# Fitting a nanobody to a CheX-like protein

The surface this nanobody covered was mostly helical: a patch rich in methionine and phenylalanine, accompanied by serines, glutamates and accessible backbone. It belonged to a chemotaxis phosphatase CheX-like domain-containing protein from Bacillaceae, and the sequence shown may be just one domain of it.

Target sequence: MTTTTTANQQSKVITHLLNGTNTTMKSIIPVAQNVSKPQLLTEPPIVEYGVLIGITGDIKGKIMLSGDPAVFSGIGGVMFGMAVEGEMLVSFSGELGNMLAGGIATIIVNEGLTTDITAPTVLQGSTKISGYKKAIQLTAGFENLGELDVMFLLDS

Starting nanobody: QWQLVESGGGLVQAGGSLRLSCTASGFTVSTAFMGWYRQTAGNEREWVAFIFISGTPDYADSVKGRFTISRDNAKNTVYLQMNSLKPEDTAVYYCAAYYFINGRKKDYWGQGTPVTVSS

Folding the sequences together gives this model.
């Protein structure tokens, strides 16, 4: 059963995802940050390190949080005041992705839409991402730490 | 007021076990990142174990396989089960909580509970 979405509803959904992402990242990550304008991806993204979360309901697809592992490590360091490395880095990365997706989902539900998220999957190693119809990317720059990309890999 | 109260420390022989408890008030333990740290005289505080909001645990290499962190939401308490204790585990153990809201980090610490492991 497919969700019927008009052009106006698709634009509204994308706006909620973008605003939800900006709002959630600023709420959960205590680092000065700037978020880019959205980009429509025309080629499949290649991810070296990232967190993949499924999204269902009125929005169907996946949310991907990706970037250099050092940026994830730096964020964790600021958050906990200690080195975040090794297995802890993988666990933290998954947790950060889950917090982002959960915060976005909350904002979307508050706008009158239905959505649910899946457990995170951490991707390590060069991975080419496919199996979506539209991909939209934001880039968040974190002061003195580097950048992370947030990708919405939408089924429609 | 948000508070953390540790208990369960004491004197134990090498090879023995202790269970530390950290009871929270003012917030729900399942909504925070919770951890245990320890400090020996003349040294910096070191991380021991951590439990993420999701419930996923992680441990310092020096305690893996011997210590287990767990959470009891009904009692609003985080535990550190310490087995196969060694003299080098002697320290003051601190419970910590990290909470992130509105772009702010808030961290809370207990008063510490001393653990002495005799050889």
């Amino acid at each position: 059963m497919t969700t019927t979405t008009t052009a106006n509803q698709q634009s509204k959904v994308i706006t909620h995802l973008l605003n939800g992402t900006n709002t959630t990242m600023k709420s959960i990550i205590p680092v000065a940050q700037n978020v880019s304008k959205p980009q429509l991806l025309t080629e499949p993204p290649i991810v070296e390190y990232g967190v993949l979360i499924g999204i269902t309901g009125d929005i169907k697809g996946k949310i991907m949080l990706s970037g250099d592992p050092a940026v994830f490590s730096g964020i964790g360091g600021v958050m906990f005041g200690m080195a975040v490395e090794g297995e802890m880095l993988v666990s933290f990365s998954g947790e950060l992705g889950n917090m982002l997706a959960g915060g976005i989902a909350t904002i979307i539900v508050n706008e009158g839409l239905t959505t649910d998220i899946t457990a995170p999957t951490v991707l390590q190693g060069s991975t080419k991402i496919s199996g979506y119809k539209k991909a939209i990317q934001l880039t968040a720059g974190f002061e003195n730490l580097g950048e992370l990309d947030v990708m919405f890999l939408l089924d429609s | 007021q948000w508070q953390l109260v540790e208990s369960g420390g004491g004197l134990v022989q090498a090879g023995g076990s202790l269970r530390l408890s950290c009871t929270a008030s003012g917030f729900t333990v399942s909504t925070a990142f919770m951890g245990w740290y320890r400090q020996t005289a003349g040294n910096e505080r070191e991380w021991v174990a951590f439990i993420f909001i999701s419930g996923t645990p992680d441990y310092a290499d020096s305690v893996k396989g011997r210590f287990t962190i767990s959470r009891d939401n009904a009692k609003n308490t985080v535990y550190l089960q310490m087995n196969s204790l060694k003299p080098e585990d002697t320290a003051v153990y601190y419970c910590a909580a990290y909470y992130f809201i509105n772009g702010r980090k808030k961290d809370y610490w207990g008063q510490g509970t001393p653990v002495t492991v005799s050889s």

Every structure and binding effect described here was predicted by computation, not measured. Residues are numbered sequentially along each chain, without an antibody numbering scheme, and CDR1 to CDR3 are the nanobody's variable loops. Each mutant was built from and compared with the reference, the best design up to that point.

## 1. Lys106Tyr

Lys106Tyr, in CDR3, had a positive predicted effect, and the mutant became the reference. Neither the charged lysine nor the aromatic tyrosine made lasting contact with the target, so the contacts did not explain the gain.

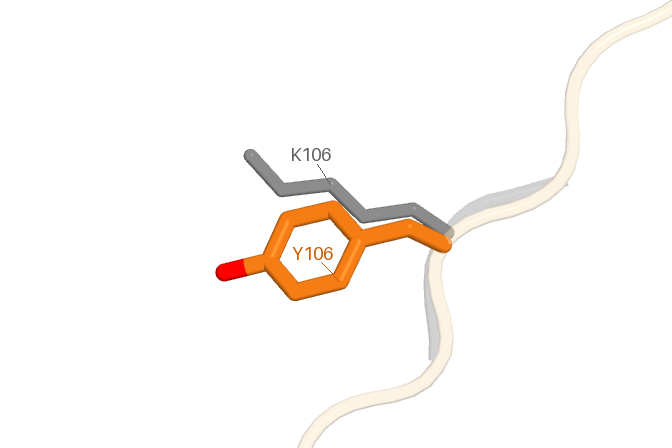
Lys106Tyr, with the old side chain gray and the new one orange; target residues are blue in close-ups, but none is near enough here. Each close-up shows one of several predicted models, with close polar atoms joined by dashes; the text goes by what most predictions agree on, which may be fewer bonds.

## 2. Phe100Ile

The predicted effect of Phe100Ile was negative. This CDR3 ring had rested against the target's Ile28, Pro30, Met79 and Phe80, and isoleucine kept all but Phe80. Nearby, the binder's Asn102 lost its hydrogen bonds to target Ser27, and Gly103 lost its bond to target Lys26. Despite new contacts elsewhere, the smaller side chain may have supported the loop less well.

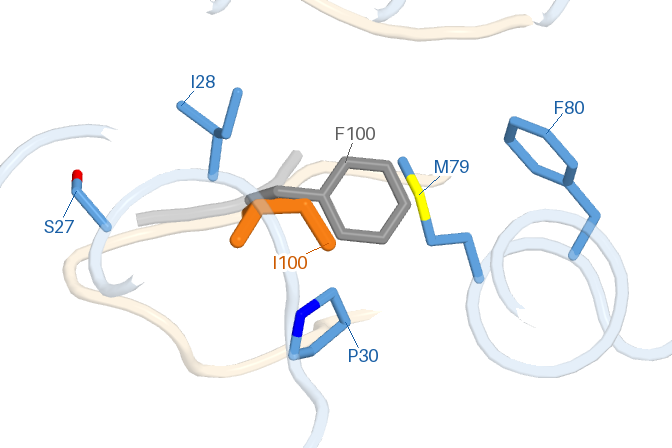
Phe100Ile beside target Ser27, Ile28, Pro30, Met79 and Phe80.

## 3. Phe52Ile

For Phe52Ile, in CDR2, the predicted effect was strongly negative. Phenylalanine had spanned the target's Met88, Ser91, Phe92 and Glu95, whereas isoleucine reached only the first two. The binder shifted, and its framework residues Tyr37 and Trp47 lost contact with target Met82 and Met88, respectively. Hydrophobicity alone apparently could not replace a broad, flat ring.

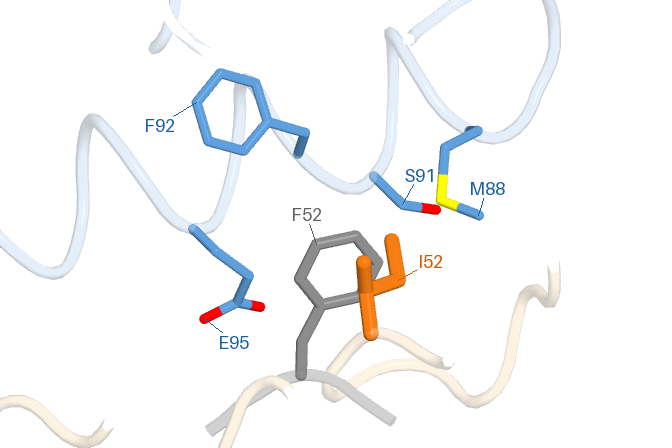
Phe52Ile with target Met88, Ser91, Phe92 and Glu95.

## 4. Lys105Ala

Lys105Ala produced a large negative predicted effect. The CDR3 lysine had lain against the target's Pro30 and Met79 and hydrogen-bonded to the Met79 backbone. Alanine lacks both the long carbon chain and the amino tip, a likely reason for the loss. The mutant could not be placed reliably, leaving its contacts unknown.

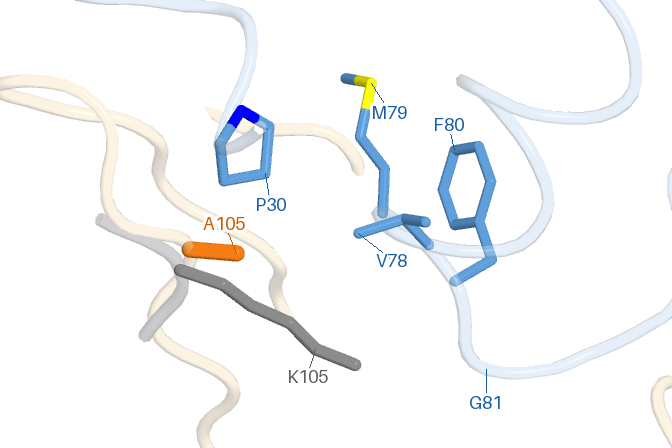
Lys105Ala near target Pro30, Val78, Met79, Phe80 and Gly81.

## 5. Phe33Leu

In CDR1, Phe33Leu had a strongly negative predicted effect. The ring had touched the target's Phe80 and Met99, but leucine retained only Phe80. The binder's Ser54 also lost its backbone hydrogen bond to target Glu95. Aromatic rings pair well with methionine, and leucine was probably too short to bridge the patch.

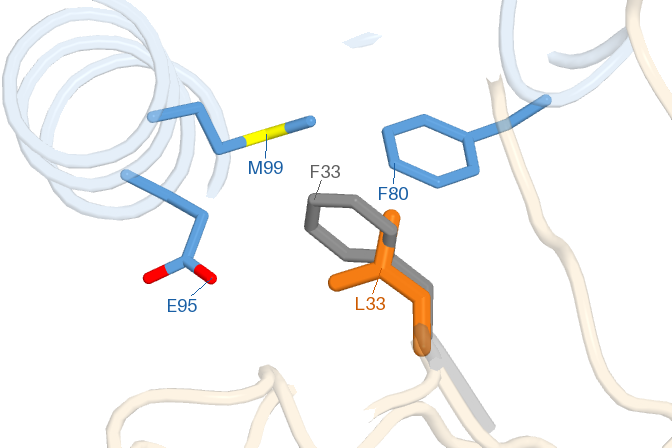
Phe33Leu alongside target Phe80, Glu95 and Met99.

## 6. Phe100Ser

With Phe100Ser, the predicted effect was sharply negative. No dependable binding arrangement emerged, so there were no new contacts to interpret. A small polar serine presumably could not cover the hydrophobic target cluster of Ile28, Pro30, Met79 and Phe80 as the ring had.

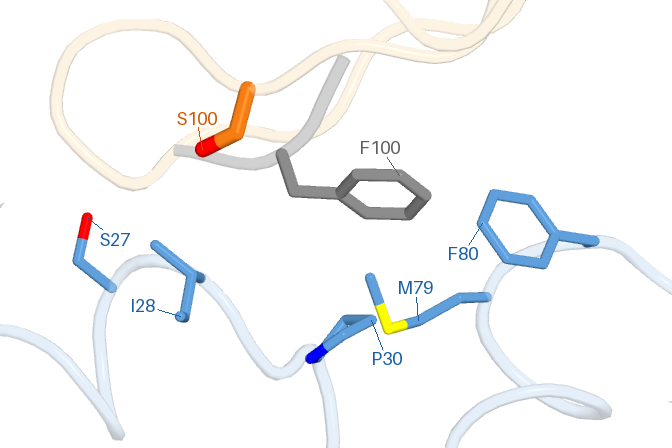
Phe100Ser laid onto the reference's pose, with target Ser27, Ile28, Pro30, Met79 and Phe80.

## 7. Gly103Asn

A large negative predicted effect followed from Gly103Asn. This CDR3 glycine had formed backbone-to-backbone hydrogen bonds with the target's Lys26 and Ser27, and asparagine kept only the first. Glycine allows close approaches and unusual backbone angles, which the pairing may have required.

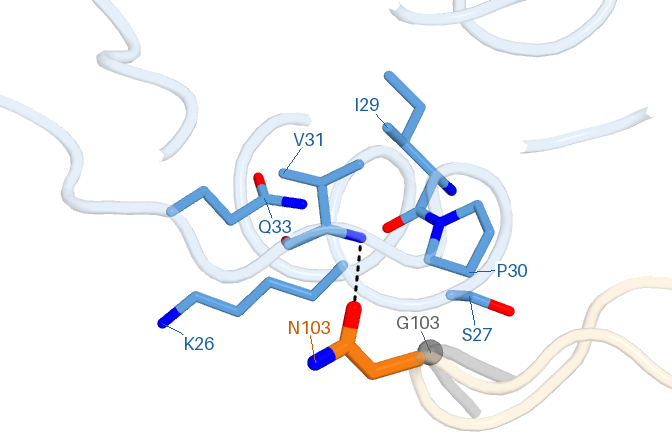
Gly103Asn among target residues including Lys26, Ser27 and Pro30.

## 8. Ile101His

Ile101His was about neutral in its predicted effect and was not kept. Both side chains at this CDR3 position only grazed the target's Ser27, which probably explains why their different chemistry mattered little.

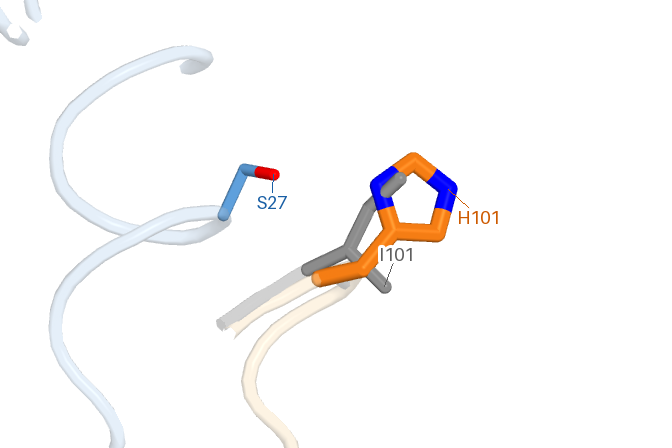
Ile101His next to target Ser27.

## 9. Phe100Tyr

The predicted effect of Phe100Tyr was strongly negative. Tyrosine stayed against the target's Pro30 and Met79 and hydrogen-bonded to the Met79 backbone, but gave up Ile28 and Phe80. The binder's Asn102 also lost its backbone pairing with target Ser27. Accommodating the hydroxyl may have pulled the ring out of its hydrophobic seat, at a cost that contacts gained elsewhere did not repay.

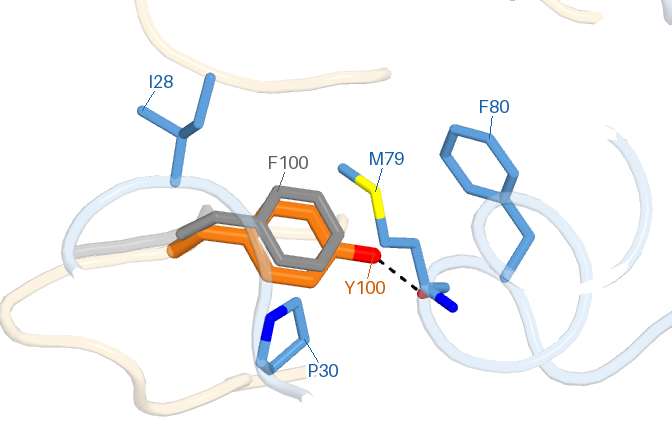
Phe100Tyr with target Ile28, Pro30, Met79 and Phe80.

## 10. Phe52Lys

Phe52Lys had a negative predicted effect. Lysine still lay against the target's Ser91 and Glu95 and added a hydrogen bond to Ser91, but lost Met88 and Phe92. A close approach of like charges, binder Asp58 and target Glu87, also disappeared. The missing hydrophobic packing seemed to outweigh both benefits.

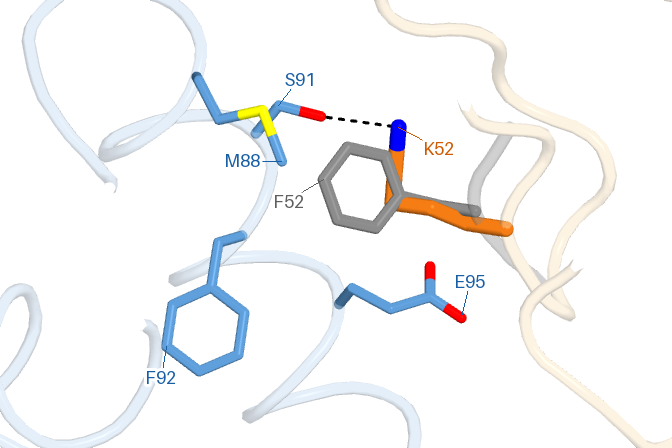
Phe52Lys beside target Met88, Ser91, Phe92 and Glu95.

## 11. Phe52Asp

For Phe52Asp, the predicted effect was also negative. Aspartate touched the target's Met88 and hydrogen-bonded to Ser91, leaving Phe92 and Glu95 behind. The binder shifted, losing some framework packing while gaining CDR3 contacts. Isoleucine, lysine and aspartate all lost target Phe92, and the bond to Ser91 may be why the charged pair suffered less.

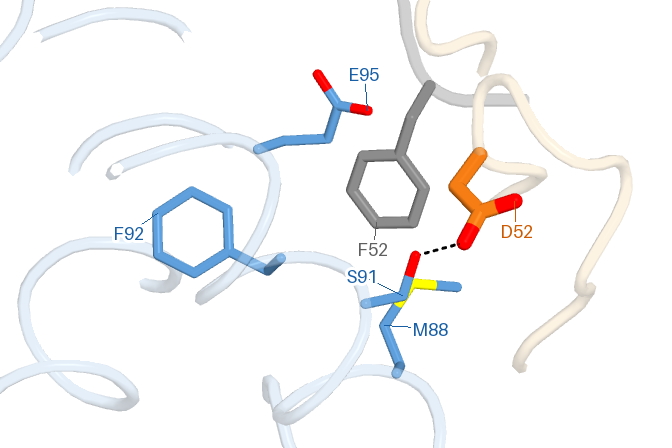
Phe52Asp near target Met88, Ser91, Phe92 and Glu95.

## 12. Arg104Met

Arg104Met left predicted binding essentially unchanged, so the reference stood. Arginine and methionine alike only brushed the target's Ser27 and Pro30, suggesting that this CDR3 charge contributed little. The binder's Lys105 gained a hydrogen bond to the backbone of target Val78, without evident benefit.

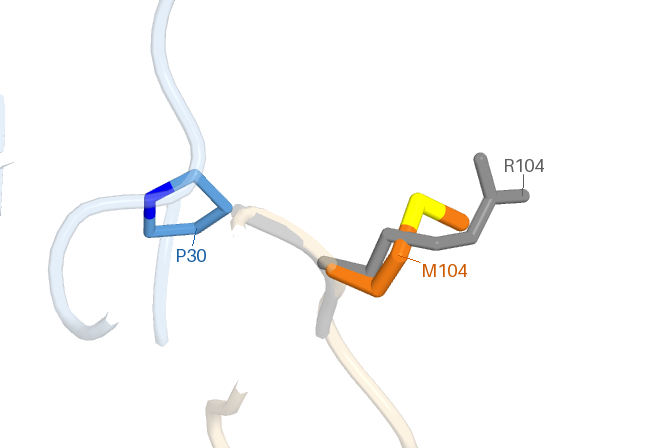
Arg104Met next to target Pro30.

## 13. Ser54Thr

Ser54Thr, in CDR2, carried a large negative predicted effect. Serine had held the target's Glu95 through both side-chain and backbone hydrogen bonds. Threonine kept the side-chain bond and pressed against the glutamate, but lost the backbone bond. Its extra methyl group may have crowded a tight polar site.

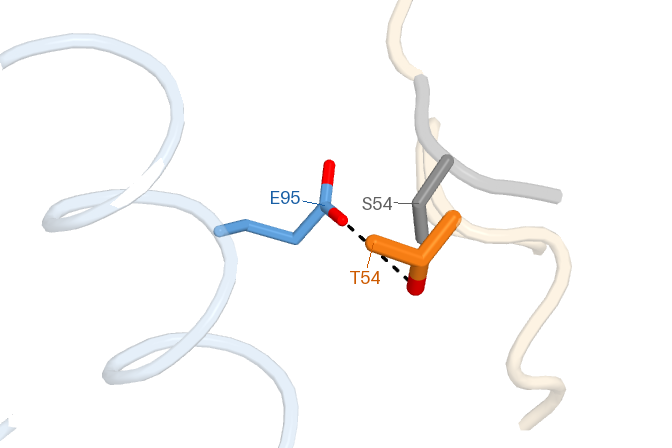
Ser54Thr with target Glu95.

## 14. Ile101Asn

The predicted effect of Ile101Asn was roughly neutral, and it was not carried forward. Asparagine turned a glancing contact with the target's Ser27 into a hydrogen bond. Such a bond may gain little if it merely replaces one to water.

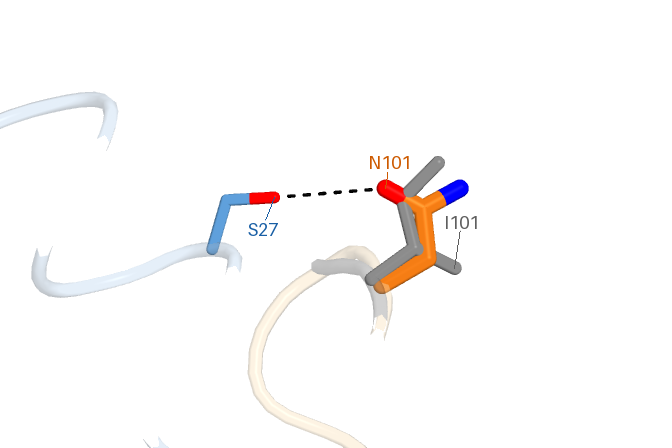
Ile101Asn beside target Ser27.

## 15. Asp107Glu

Asp107Glu gave a positive predicted effect and joined Lys106Tyr in the reference. Neither acid at this CDR3 position touched the target consistently, although the binder's Lys105 gained a hydrogen bond to the backbone of target Val78. That bond had also appeared in neutral and negative mutants, so it could not explain the gain alone.

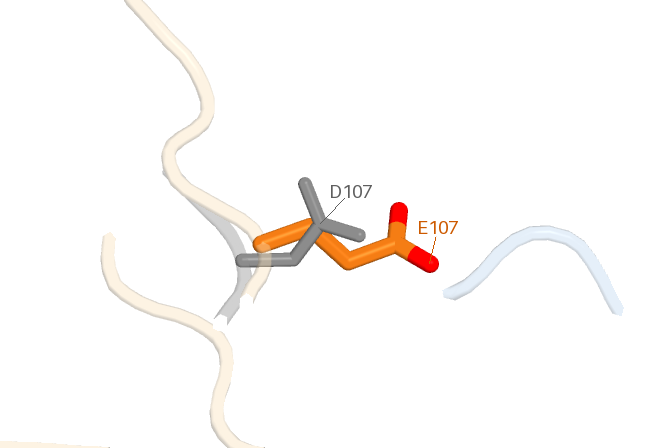
Asp107Glu, with no target residue close enough to draw.

## 16. Pro57Ile

A positive predicted effect came with Pro57Ile, which was added to the reference. This CDR2 position had no persistent target contact before or after. Removing proline's backbone constraint might have helped the loop settle, but the contacts offered no explanation.

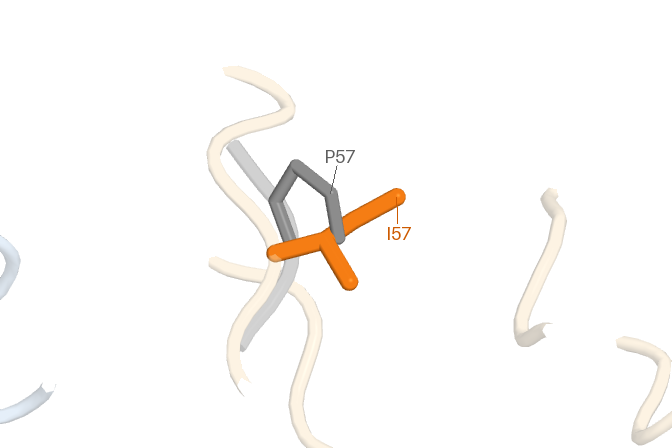
Pro57Ile, with no target residue near enough to show.

## 17. Phe100Ile

On the updated reference, Phe100Ile had an approximately neutral predicted effect and was not adopted. As in mutant 2, isoleucine lost the target's Phe80, the loop lost hydrogen bonds to target Lys26 and Ser27, and binder Phe33 picked up target Met79. This time the binder's Phe52 also reached target Phe80, perhaps compensating. The mutation's cost thus appeared to depend on the surrounding sequence.

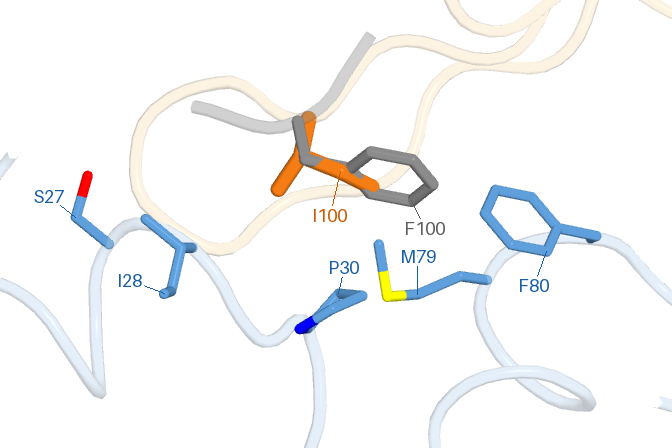
Phe100Ile with target Ser27, Ile28, Pro30, Met79 and Phe80.

## What this target wants from a binder

The best design was mutant 16, Lys106Tyr + Asp107Glu + Pro57Ile. Relative to the start, the combined predicted effect was strongly positive, and the interface was modelled with confidence.

Final nanobody: QWQLVESGGGLVQAGGSLRLSCTASGFTVSTAFMGWYRQTAGNEREWVAFIFISGTIDYADSVKGRFTISRDNAKNTVYLQMNSLKPEDTAVYYCAAYYFINGRKYEYWGQGTPVTVSS

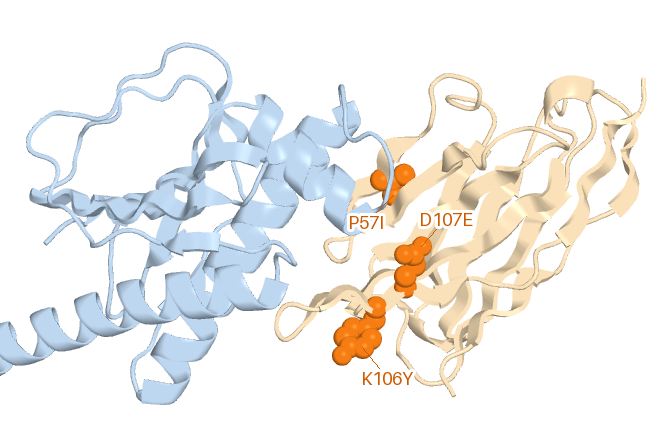
The final complex, with the target pale blue, the binder pale orange and the side chains changed by Lys106Tyr + Asp107Glu + Pro57Ile as orange spheres.

The predictions favored phenylalanine on the target's hydrophobic surface: binder Phe33 against target Phe80 and Met99, binder Phe52 against target Met88 and Phe92, and binder Phe100 among target Ile28, Pro30, Met79 and Phe80. The binder's Tyr37, Trp47, Phe50 and Tyr98 extended this aromatic face, though they were never varied.

Around that face, the predictions favored precise polar contacts: a small Ser54 for target Glu95, Gly103 for backbone pairing with target Lys26 and Ser27, and a long Lys105 for the backbone of target Val78 and Met79.

They disfavored adding bulk at binder positions 54 and 103, trimming Lys105 to alanine, or replacing the three tested phenylalanines, with isoleucine at 100 tolerated only in the later background. Binder positions 101 and 104 accepted changes without benefit. All the predicted gains came from Ile57, Tyr106 and Glu107, binder loop residues outside the steady contact surface.